Student: The target is an SH2 domain-containing protein from Helobdella robusta, and the binder is a nanobody.

Target sequence: MLIRWYHGPITRQEAESRLRNEREGSYLIRNSESNRLDYSLSIKSSNGCVHLKIVTNHEGRFILGQCSQPFASVPKMIQYYTLNKLPIKGAEHMSLTFPVGY

Starting design: DVQLVESGGGLVHPGGSLRLSCAASGRGFFKRTVGWFRQAPGKDREFVAAINLVLGITYYADSVQGRFTISRDNDKNSVYLQMNSLKPEDTAVYYCAAGTNSFSPDRAEYYDYWGRGTQVTVSS

Co-folded model of the target and the binder:
Amino acid sequence: MLIRWYHGPITRQEAESRLRNEREGSYLIRNSESNRLDYSLSIKSSNGCVHLKIVTNHEGRFILGQCSQPFASVPKMIQYYTLNKLPIKGAEHMSLTFPVGY
Amino acid sequence: DVQLVESGGGLVHPGGSLRLSCAASGRGFFKRTVGWFRQAPGKDREFVAAINLVLGITYYADSVQGRFTISRDNDKNSVYLQMNSLKPEDTAVYYCAAGTNSFSPDRAEYYDYWGRGTQVTVSS
């Protein structure tokens, strides 16, 4: 089972490079630069790229940018936001539309 | 600190099946990559399968692809290795391991915690 939107431990700058020529709503998942156990979502918007940390609450559920509802897994979070607008200031009009392959 | 305990090993005839379990305790297990490795006598430890518990991504060595299935329970406290169509060359001690590297899950040096192993023997 190959997950194409996961790019591993690339930097924020490399994520921006991979999204530079992509459409608005293009996205990827990468490891967080500050903690290898955490992940970040990088999204192409009309004004450049938005980077959001996926944090874990005390119950082991996942929250996007400290603003979303909790999810049981990152794939379920992504699936949800392919159909719903992101709950994040500056990206409220966007969904996760186009996964970017590595 | 994660502690891992394997179970489910045993003796089985060629073509048979076994299901290995890796029970975990400790903080942070659900955020890790869990791998299965095996070591036959006189051989180096080799990668079998892994699962990233956060992303749900699974990985398999070529030698077990299509025969083995790695999975987890809903609460992420246990990982399973379903082993079907077993062959004599699958005979080994099977080790469960937990680590942080999801991009190179086949490299044992990226696993921080290891179980004691469970013996699998495939013999006529």

How does this design sit on the target?

Tutor: All structures and outcomes here come from computation, not experiment. Numbering runs sequentially along each chain, without an antibody scheme.

In CDR1, Phe30 rests against target Thr56, Gly60 and Phe62, and Lys31 forms a salt bridge with target Asp38. In CDR2, Asn52 hydrogen-bonds to target Tyr39, while Val54, Leu55 and Ile57 cover a hydrophobic patch including target Trp5, Tyr6, Tyr39 and Val74. In CDR3, Thr100 touches target Leu37, and Phe103 lies along target His7, Gly8, Pro9 and Tyr102. Each round makes substitutions in the template, the best binder so far.

Student: Would the Asn52Ser and Ile57Leu variant bind more weakly than the start, or more strongly?

Tutor: Far more weakly, by prediction. Ser is shorter than Asn and may not reach target Tyr39, while Leu reshapes a side chain that meets target Ile3 and Tyr6. No reliable pose emerges, so neither explanation can be singled out.

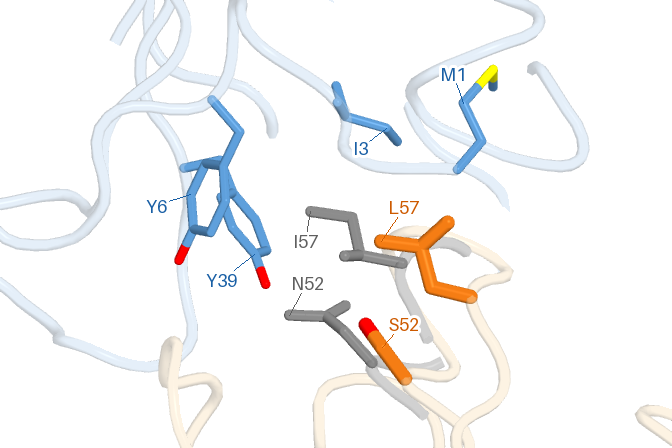
Asn52Ser and Ile57Leu, with old side chains in gray, new ones in orange, and target Met1, Ile3, Tyr6 and Tyr39 in blue. Each close-up shows one of several predicted models, with close polar atoms joined by dashes; only those that persist from model to model count as bonds in the text.

Student: Is Phe30Tyr with Phe103Trp expected to enhance or reduce affinity?

Tutor: It is expected to reduce it. Both rings already lie against the target, and their larger, more polar replacements may fit less well. The variant's placement is too uncertain to tell.

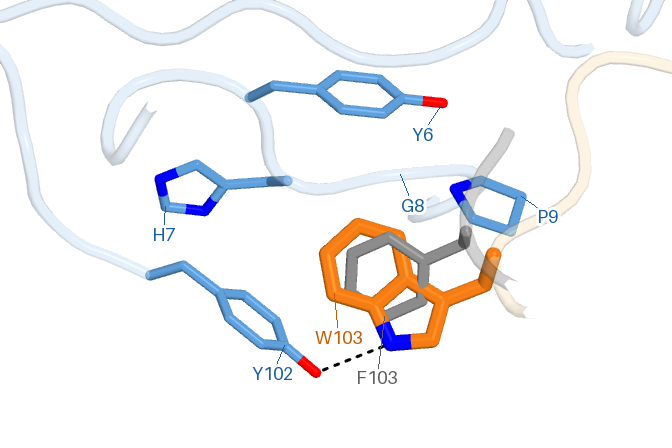
Phe103Trp beside target Tyr6, His7, Gly8, Pro9 and Tyr102.

Student: Does Phe30Tyr with Lys31Trp make the binder stick better?

Tutor: No, predicted binding is far worse, with no dependable pose. Trp cannot replace the salt bridge from Lys31 to target Asp38, and its bulk may crowd target Leu37 and Thr56, though Tyr30 could share the blame.

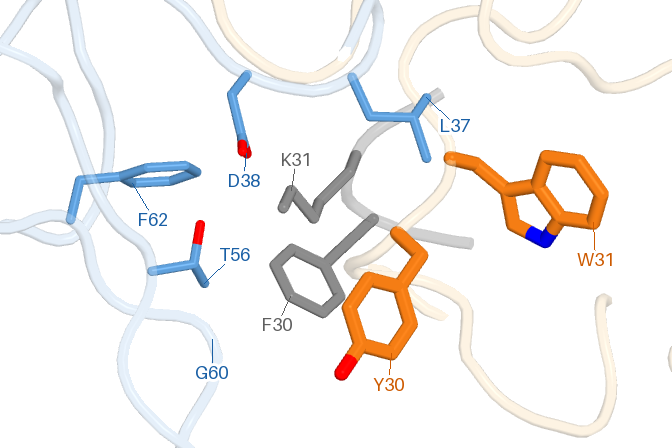
Phe30Tyr and Lys31Trp, overlaid on the earlier pose, near target Leu37, Asp38, Thr56 and Phe62.

Student: Would Leu55Tyr weaken or strengthen binding?

Tutor: Weaken it greatly, the prediction says. Leu55 nestles among target Trp5, Tyr6, Tyr39 and Val74. The variant cannot be placed with confidence, but a rigid aromatic ring probably suits that space poorly.

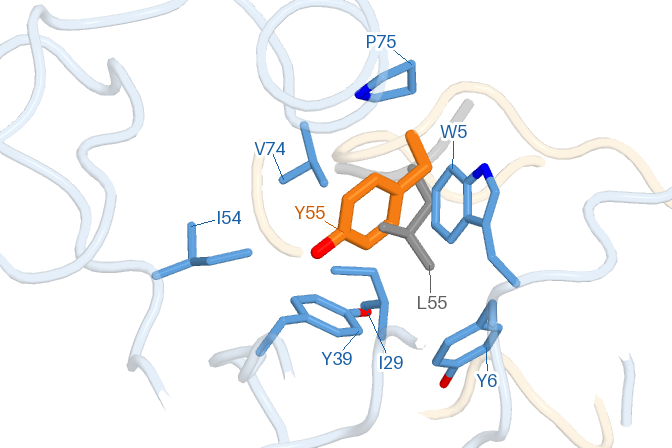
Leu55Tyr, overlaid on the earlier pose, among target Trp5, Tyr6, Ile29, Tyr39 and Val74.

Student: Should Thr100Tyr with Phe103Arg raise or lower affinity?

Tutor: It is expected to raise it, and both substitutions enter the template. Tyr100 keeps the contact with target Leu37 and reaches target Arg36, lying against it and forming a hydrogen bond. Arg103 gives up target Pro9 but hydrogen-bonds to the backbone of target Tyr6. Either new polar link could contribute.

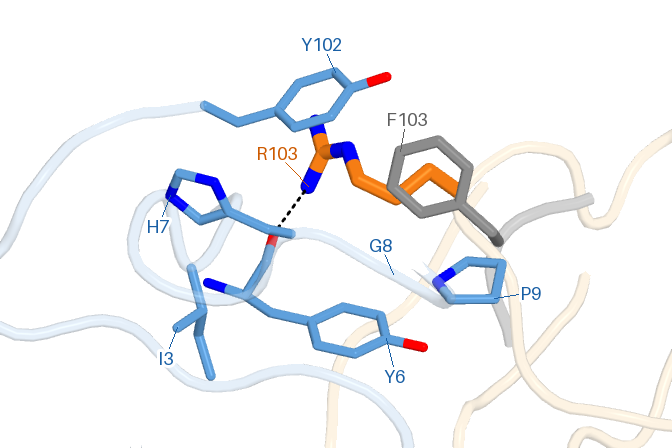
Phe103Arg near target Tyr6, His7, Gly8, Pro9 and Tyr102.

Student: Does Val54Thr with Ser102Leu improve binding?

Tutor: No, modelled binding is worse. Thr54 meets the same target residues as Val did: Tyr39, Phe62 and Val74. Leu102 settles against target Pro9, which Ser only grazes, and the backbone of binder Asn101 gains a hydrogen bond to target Tyr6. The cost of a hydroxyl in hydrophobic surroundings may outweigh those gains, although the pair leaves that open.

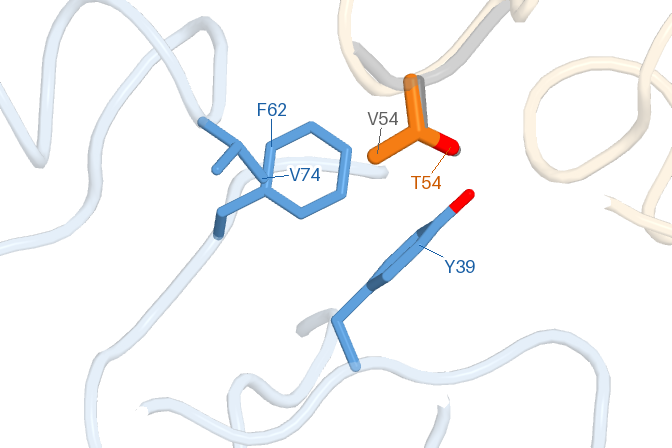
Val54Thr against target Tyr39, Phe62 and Val74.

Student: Would Ser102Asn alone bind more weakly than the template, or more strongly?

Tutor: More weakly, as computed. Like Ser, Asn only brushes target Tyr6 and Pro9, so the contacts do not explain the drop.

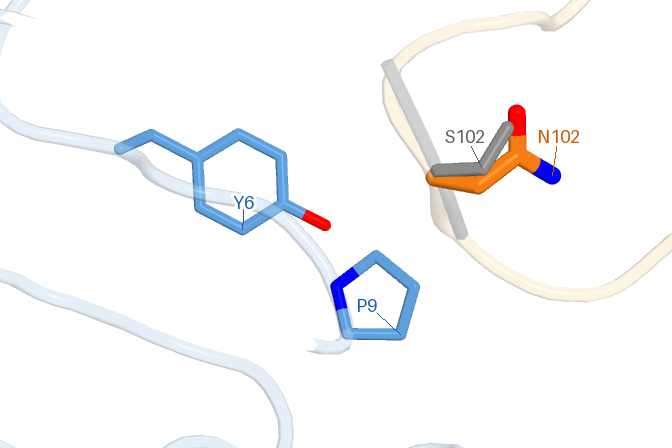
Ser102Asn beside target Tyr6 and Pro9.

Student: Is Gly56Glu expected to be affinity-enhancing or affinity-reducing?

Tutor: Expected to be enhancing, so it joins the template. Gly56 has no lasting contact, whereas Glu reaches target Pro75. Its methylene groups plausibly add useful packing against the proline ring, even as binder Phe30 loses touch with target Thr56.

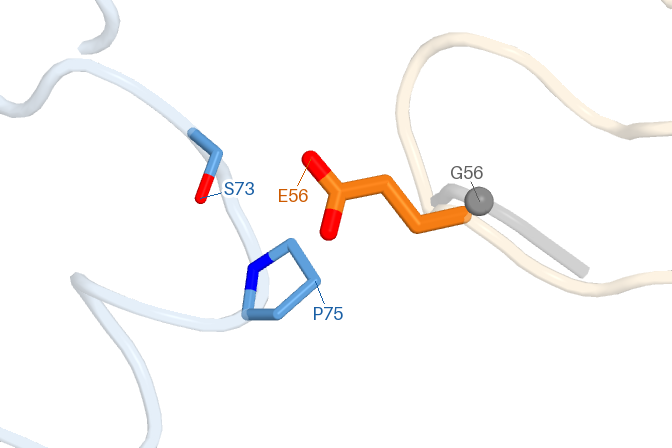
Gly56Glu near target Ser73 and Pro75.

Student: Does Ser102Asn with Arg103Phe help the binder stick?

Tutor: No, it worsens predicted binding. Phe103 lies along target Tyr6, His7 and Gly8 but cannot make Arg's hydrogen bond to the target backbone. Asn102 scarcely reaches target Tyr6 and is already unfavorable alone, so either substitution may be responsible. A contact gained between binder Phe30 and target Phe62 does not compensate.

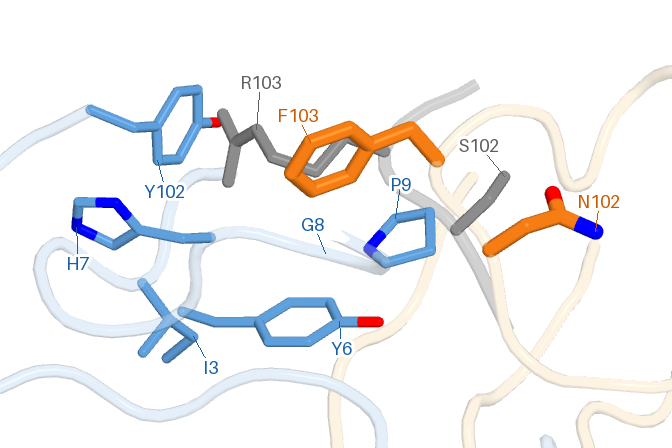
Arg103Phe and Ser102Asn near target Tyr6, His7, Gly8, Pro9 and Tyr102.

Student: Would Asn52Arg with Ser102Asn give weaker or stronger binding?

Tutor: Far stronger, by prediction, and both are carried forward. Position 52 trades its hydrogen bond to target Tyr39 for contact with target Tyr6, an aromatic partner that can suit arginine's flat, charged end. Asn102 now sits against target Asn31 and Arg36.

Elsewhere, binder Arg32 gains target Leu37 and binder Phe30 gains target Thr56 and Phe62, while binder Arg103 lets go of target Tyr6 and His7. This suggests the binder shifts its seating. Since Ser102Asn alone is unfavorable on an earlier template, the benefit probably comes from Arg52 or from the combination.

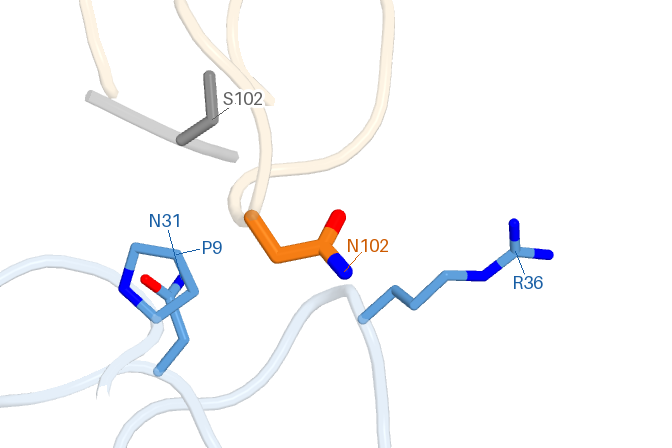
Ser102Asn, with the old binder overlaid on the new pose, near target Pro9, Asn31 and Arg36.

Student: Should Lys31Gln enhance or reduce affinity?

Tutor: A reduction is expected. Gln keeps target Leu37 and adds a hydrogen bond to target Thr56, but loses the salt bridge to target Asp38. The charge pair appears to be worth more.

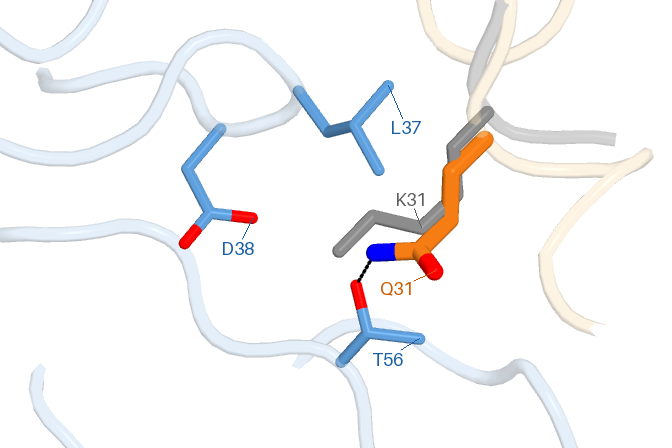
Lys31Gln beside target Leu37, Asp38 and Thr56.

Student: Does Tyr100Phe make the binder hold on better?

Tutor: No, predicted binding stays roughly where it is, and the template keeps Tyr. Phe loses the hydrogen bond to target Arg36 but still lies against that residue and target Leu37, suggesting that the ring matters more than the hydroxyl.

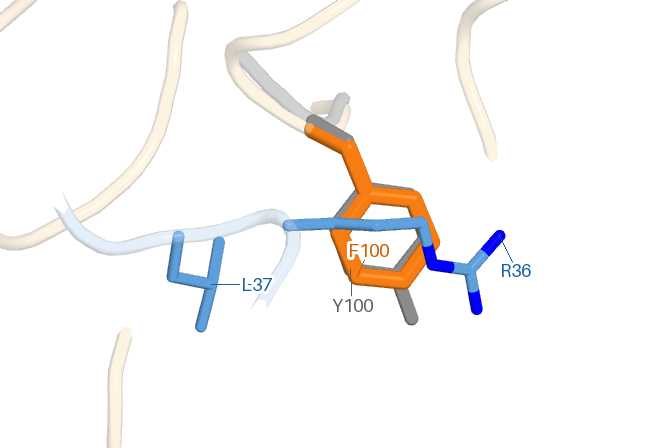
Tyr100Phe against target Arg36 and Leu37.

Student: Would the Arg52His and Leu55Pro variant bind more weakly or more strongly?

Tutor: Far more weakly, as modelled, and without a trustworthy pose. His has less reach than Arg toward target Tyr6. Pro constrains the backbone and probably cannot fill the pocket of Leu55, which now includes target Ile29. Either could unsettle CDR2.

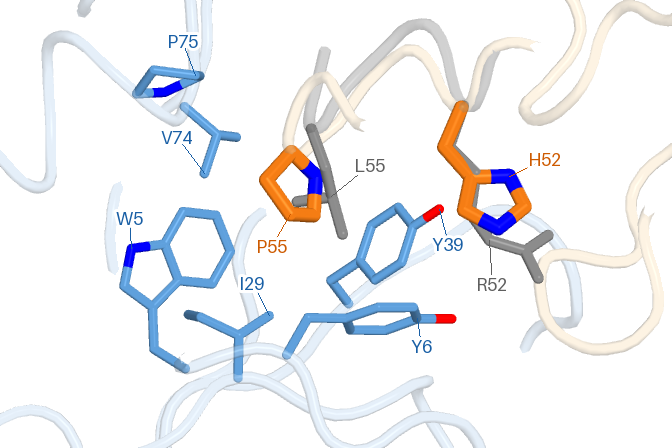
Arg52His and Leu55Pro, overlaid on the earlier pose, among target Trp5, Tyr6, Ile29, Tyr39 and Val74.

Student: Is Phe30Gln expected to raise or lower affinity?

Tutor: Expected to do neither, so Phe stays. Gln gives up target Thr56, Gly60 and Phe62 and finds no stable partner. That aromatic packing apparently contributes less than its appearance suggests.

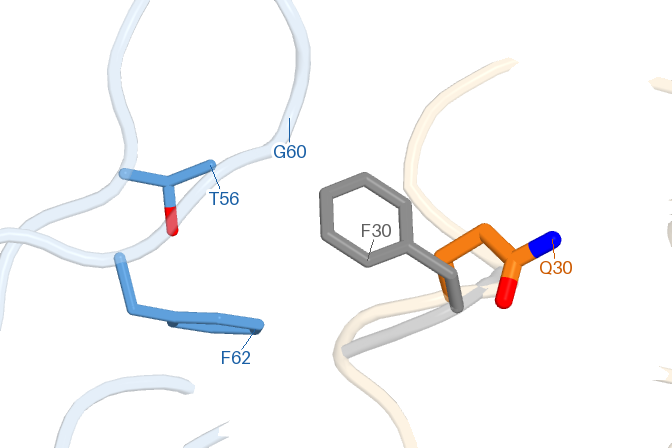
Phe30Gln near target Thr56, Gly60 and Phe62.

Student: Does Leu55Phe improve binding?

Tutor: No, computed binding is far worse, and the pose is uncertain. Phe is hydrophobic and lacks Tyr's hydroxyl, yet both fare badly. The pocket around target Trp5, Tyr6 and Tyr39 therefore seems to select for leucine's size and branched shape.

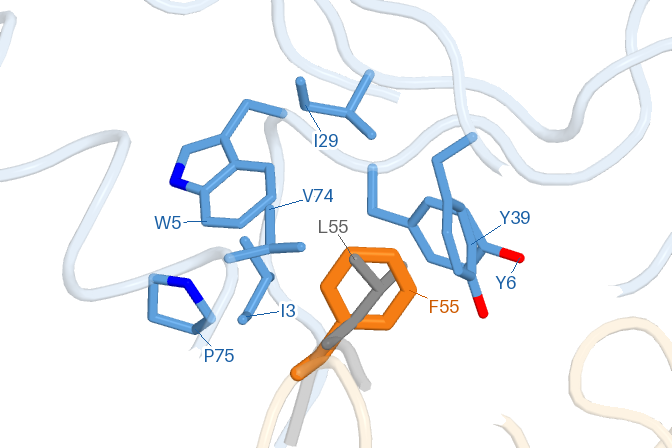
Leu55Phe among target Trp5, Tyr6, Ile29, Tyr39 and Val74.

Student: Would Arg32Ser with Asn102Tyr weaken or strengthen binding?

Tutor: It is predicted to weaken it greatly. Ser32 no longer reaches target Leu37, and the binder's new Tyr102 keeps target Arg36 but loses target Asn31. Binder Lys31 also parts from target Leu37, binder Leu55 parts from target Ile29, and binder Tyr100 loses its hydrogen bond. Losses across all three loops suggest the whole fit is disturbed.

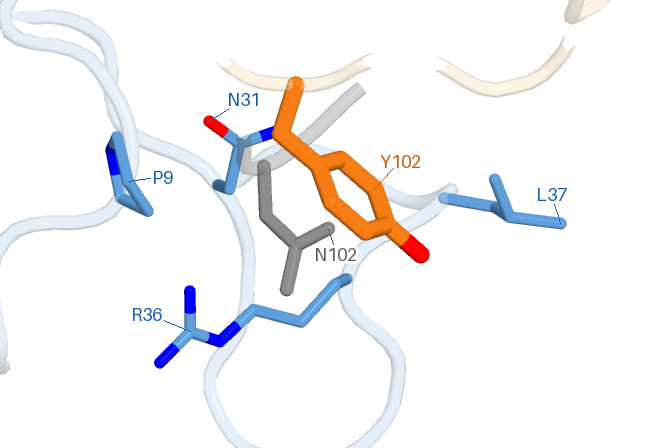
Asn102Tyr near target Pro9, Asn31, Arg36 and Leu37.

Student: Is Phe30Arg with Leu55Pro affinity-enhancing or affinity-reducing?

Tutor: It is expected to be strongly reducing, with no reliable placement. Position 30 tolerates Gln, while every variant replacing Leu55 fares badly, so Pro in the hydrophobic pocket is the likelier cause. Arg30 may add to it.

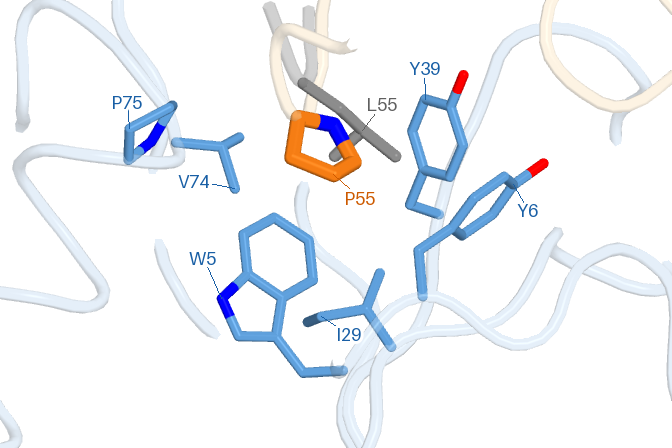
Leu55Pro, overlaid on the earlier pose, beside target Trp5, Tyr6, Ile29, Tyr39 and Val74.

Student: Does Phe30Leu with Glu56Lys make the binder stick better?

Tutor: No, predicted binding is far worse. Lys reverses the charge beside target Pro75, and Leu removes the ring beside target Phe62. The tolerance of Gln30 points toward Lys56, but with two substitutions and no credible pose, that remains an inference.

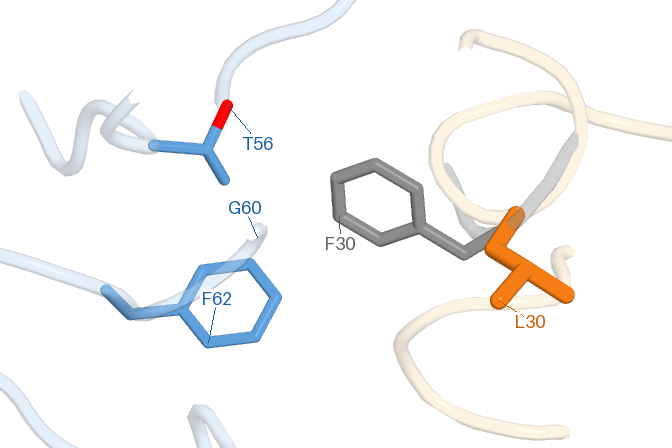
Phe30Leu near target Thr56, Gly60 and Phe62.

Student: Would Ile57Leu with Asn102Gln bind more weakly than the template, or more strongly?

Tutor: More weakly, by prediction. Leu57 keeps target Tyr6 but loses target Trp5. The longer Gln102 keeps target Arg36 but exchanges target Asn31 for Pro9, and binder Phe30 leaves target Phe62. Both substitutions preserve chemistry, so branching or length probably matters at one or both sites.

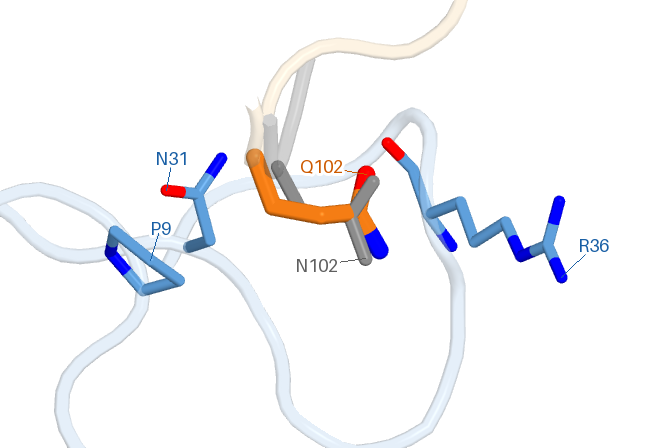
Asn102Gln beside target Pro9, Asn31 and Arg36.

Student: Which design comes out best overall?

Tutor: The one carrying Asn52Arg, Gly56Glu, Thr100Tyr, Ser102Asn and Phe103Arg. It is predicted to bind far better than the start, and its interface is modelled with confidence.

Final design: DVQLVESGGGLVHPGGSLRLSCAASGRGFFKRTVGWFRQAPGKDREFVAAIRLVLEITYYADSVQGRFTISRDNDKNSVYLQMNSLKPEDTAVYYCAAGYNNRSPDRAEYYDYWGRGTQVTVSS

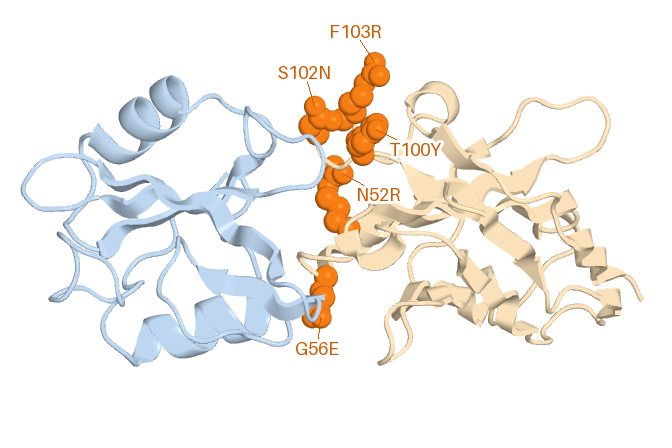
The final complex, with the target in pale blue, the binder in pale orange, and side chains that differ from the start as orange spheres.

Student: What does this target want from a binder?

Tutor: The predictions favor a closely fitted aliphatic core in CDR2: Leu55 among target Trp5, Tyr6, Ile29, Tyr39 and Val74, flanked by binder Val54 and Ile57. Around it, they favor Glu56 against target Pro75 and Arg52 against target Tyr6, the latter together with Asn102 against target Asn31 and Arg36.

In CDR3, they favor an aromatic ring at position 100, Tyr or Phe, over target Arg36 and Leu37. Binder Asn101 is never varied, but it hydrogen-bonds to target Tyr6, Asn31, Arg36, Leu37 and Tyr39 and looks worth keeping. In CDR1, they favor a positive Lys31 opposite target Asp38 and probably Arg32 on target Leu37, while position 30 accepts Gln as well as Phe.

The clearest things to avoid are an aromatic ring at position 55 and loss of the charge at 31. Pro55, Thr54, Leu57, Lys56, Ser or His at 52, and residues larger than Asn at 102 also look unfavorable in the binder, though each appears only alongside another substitution.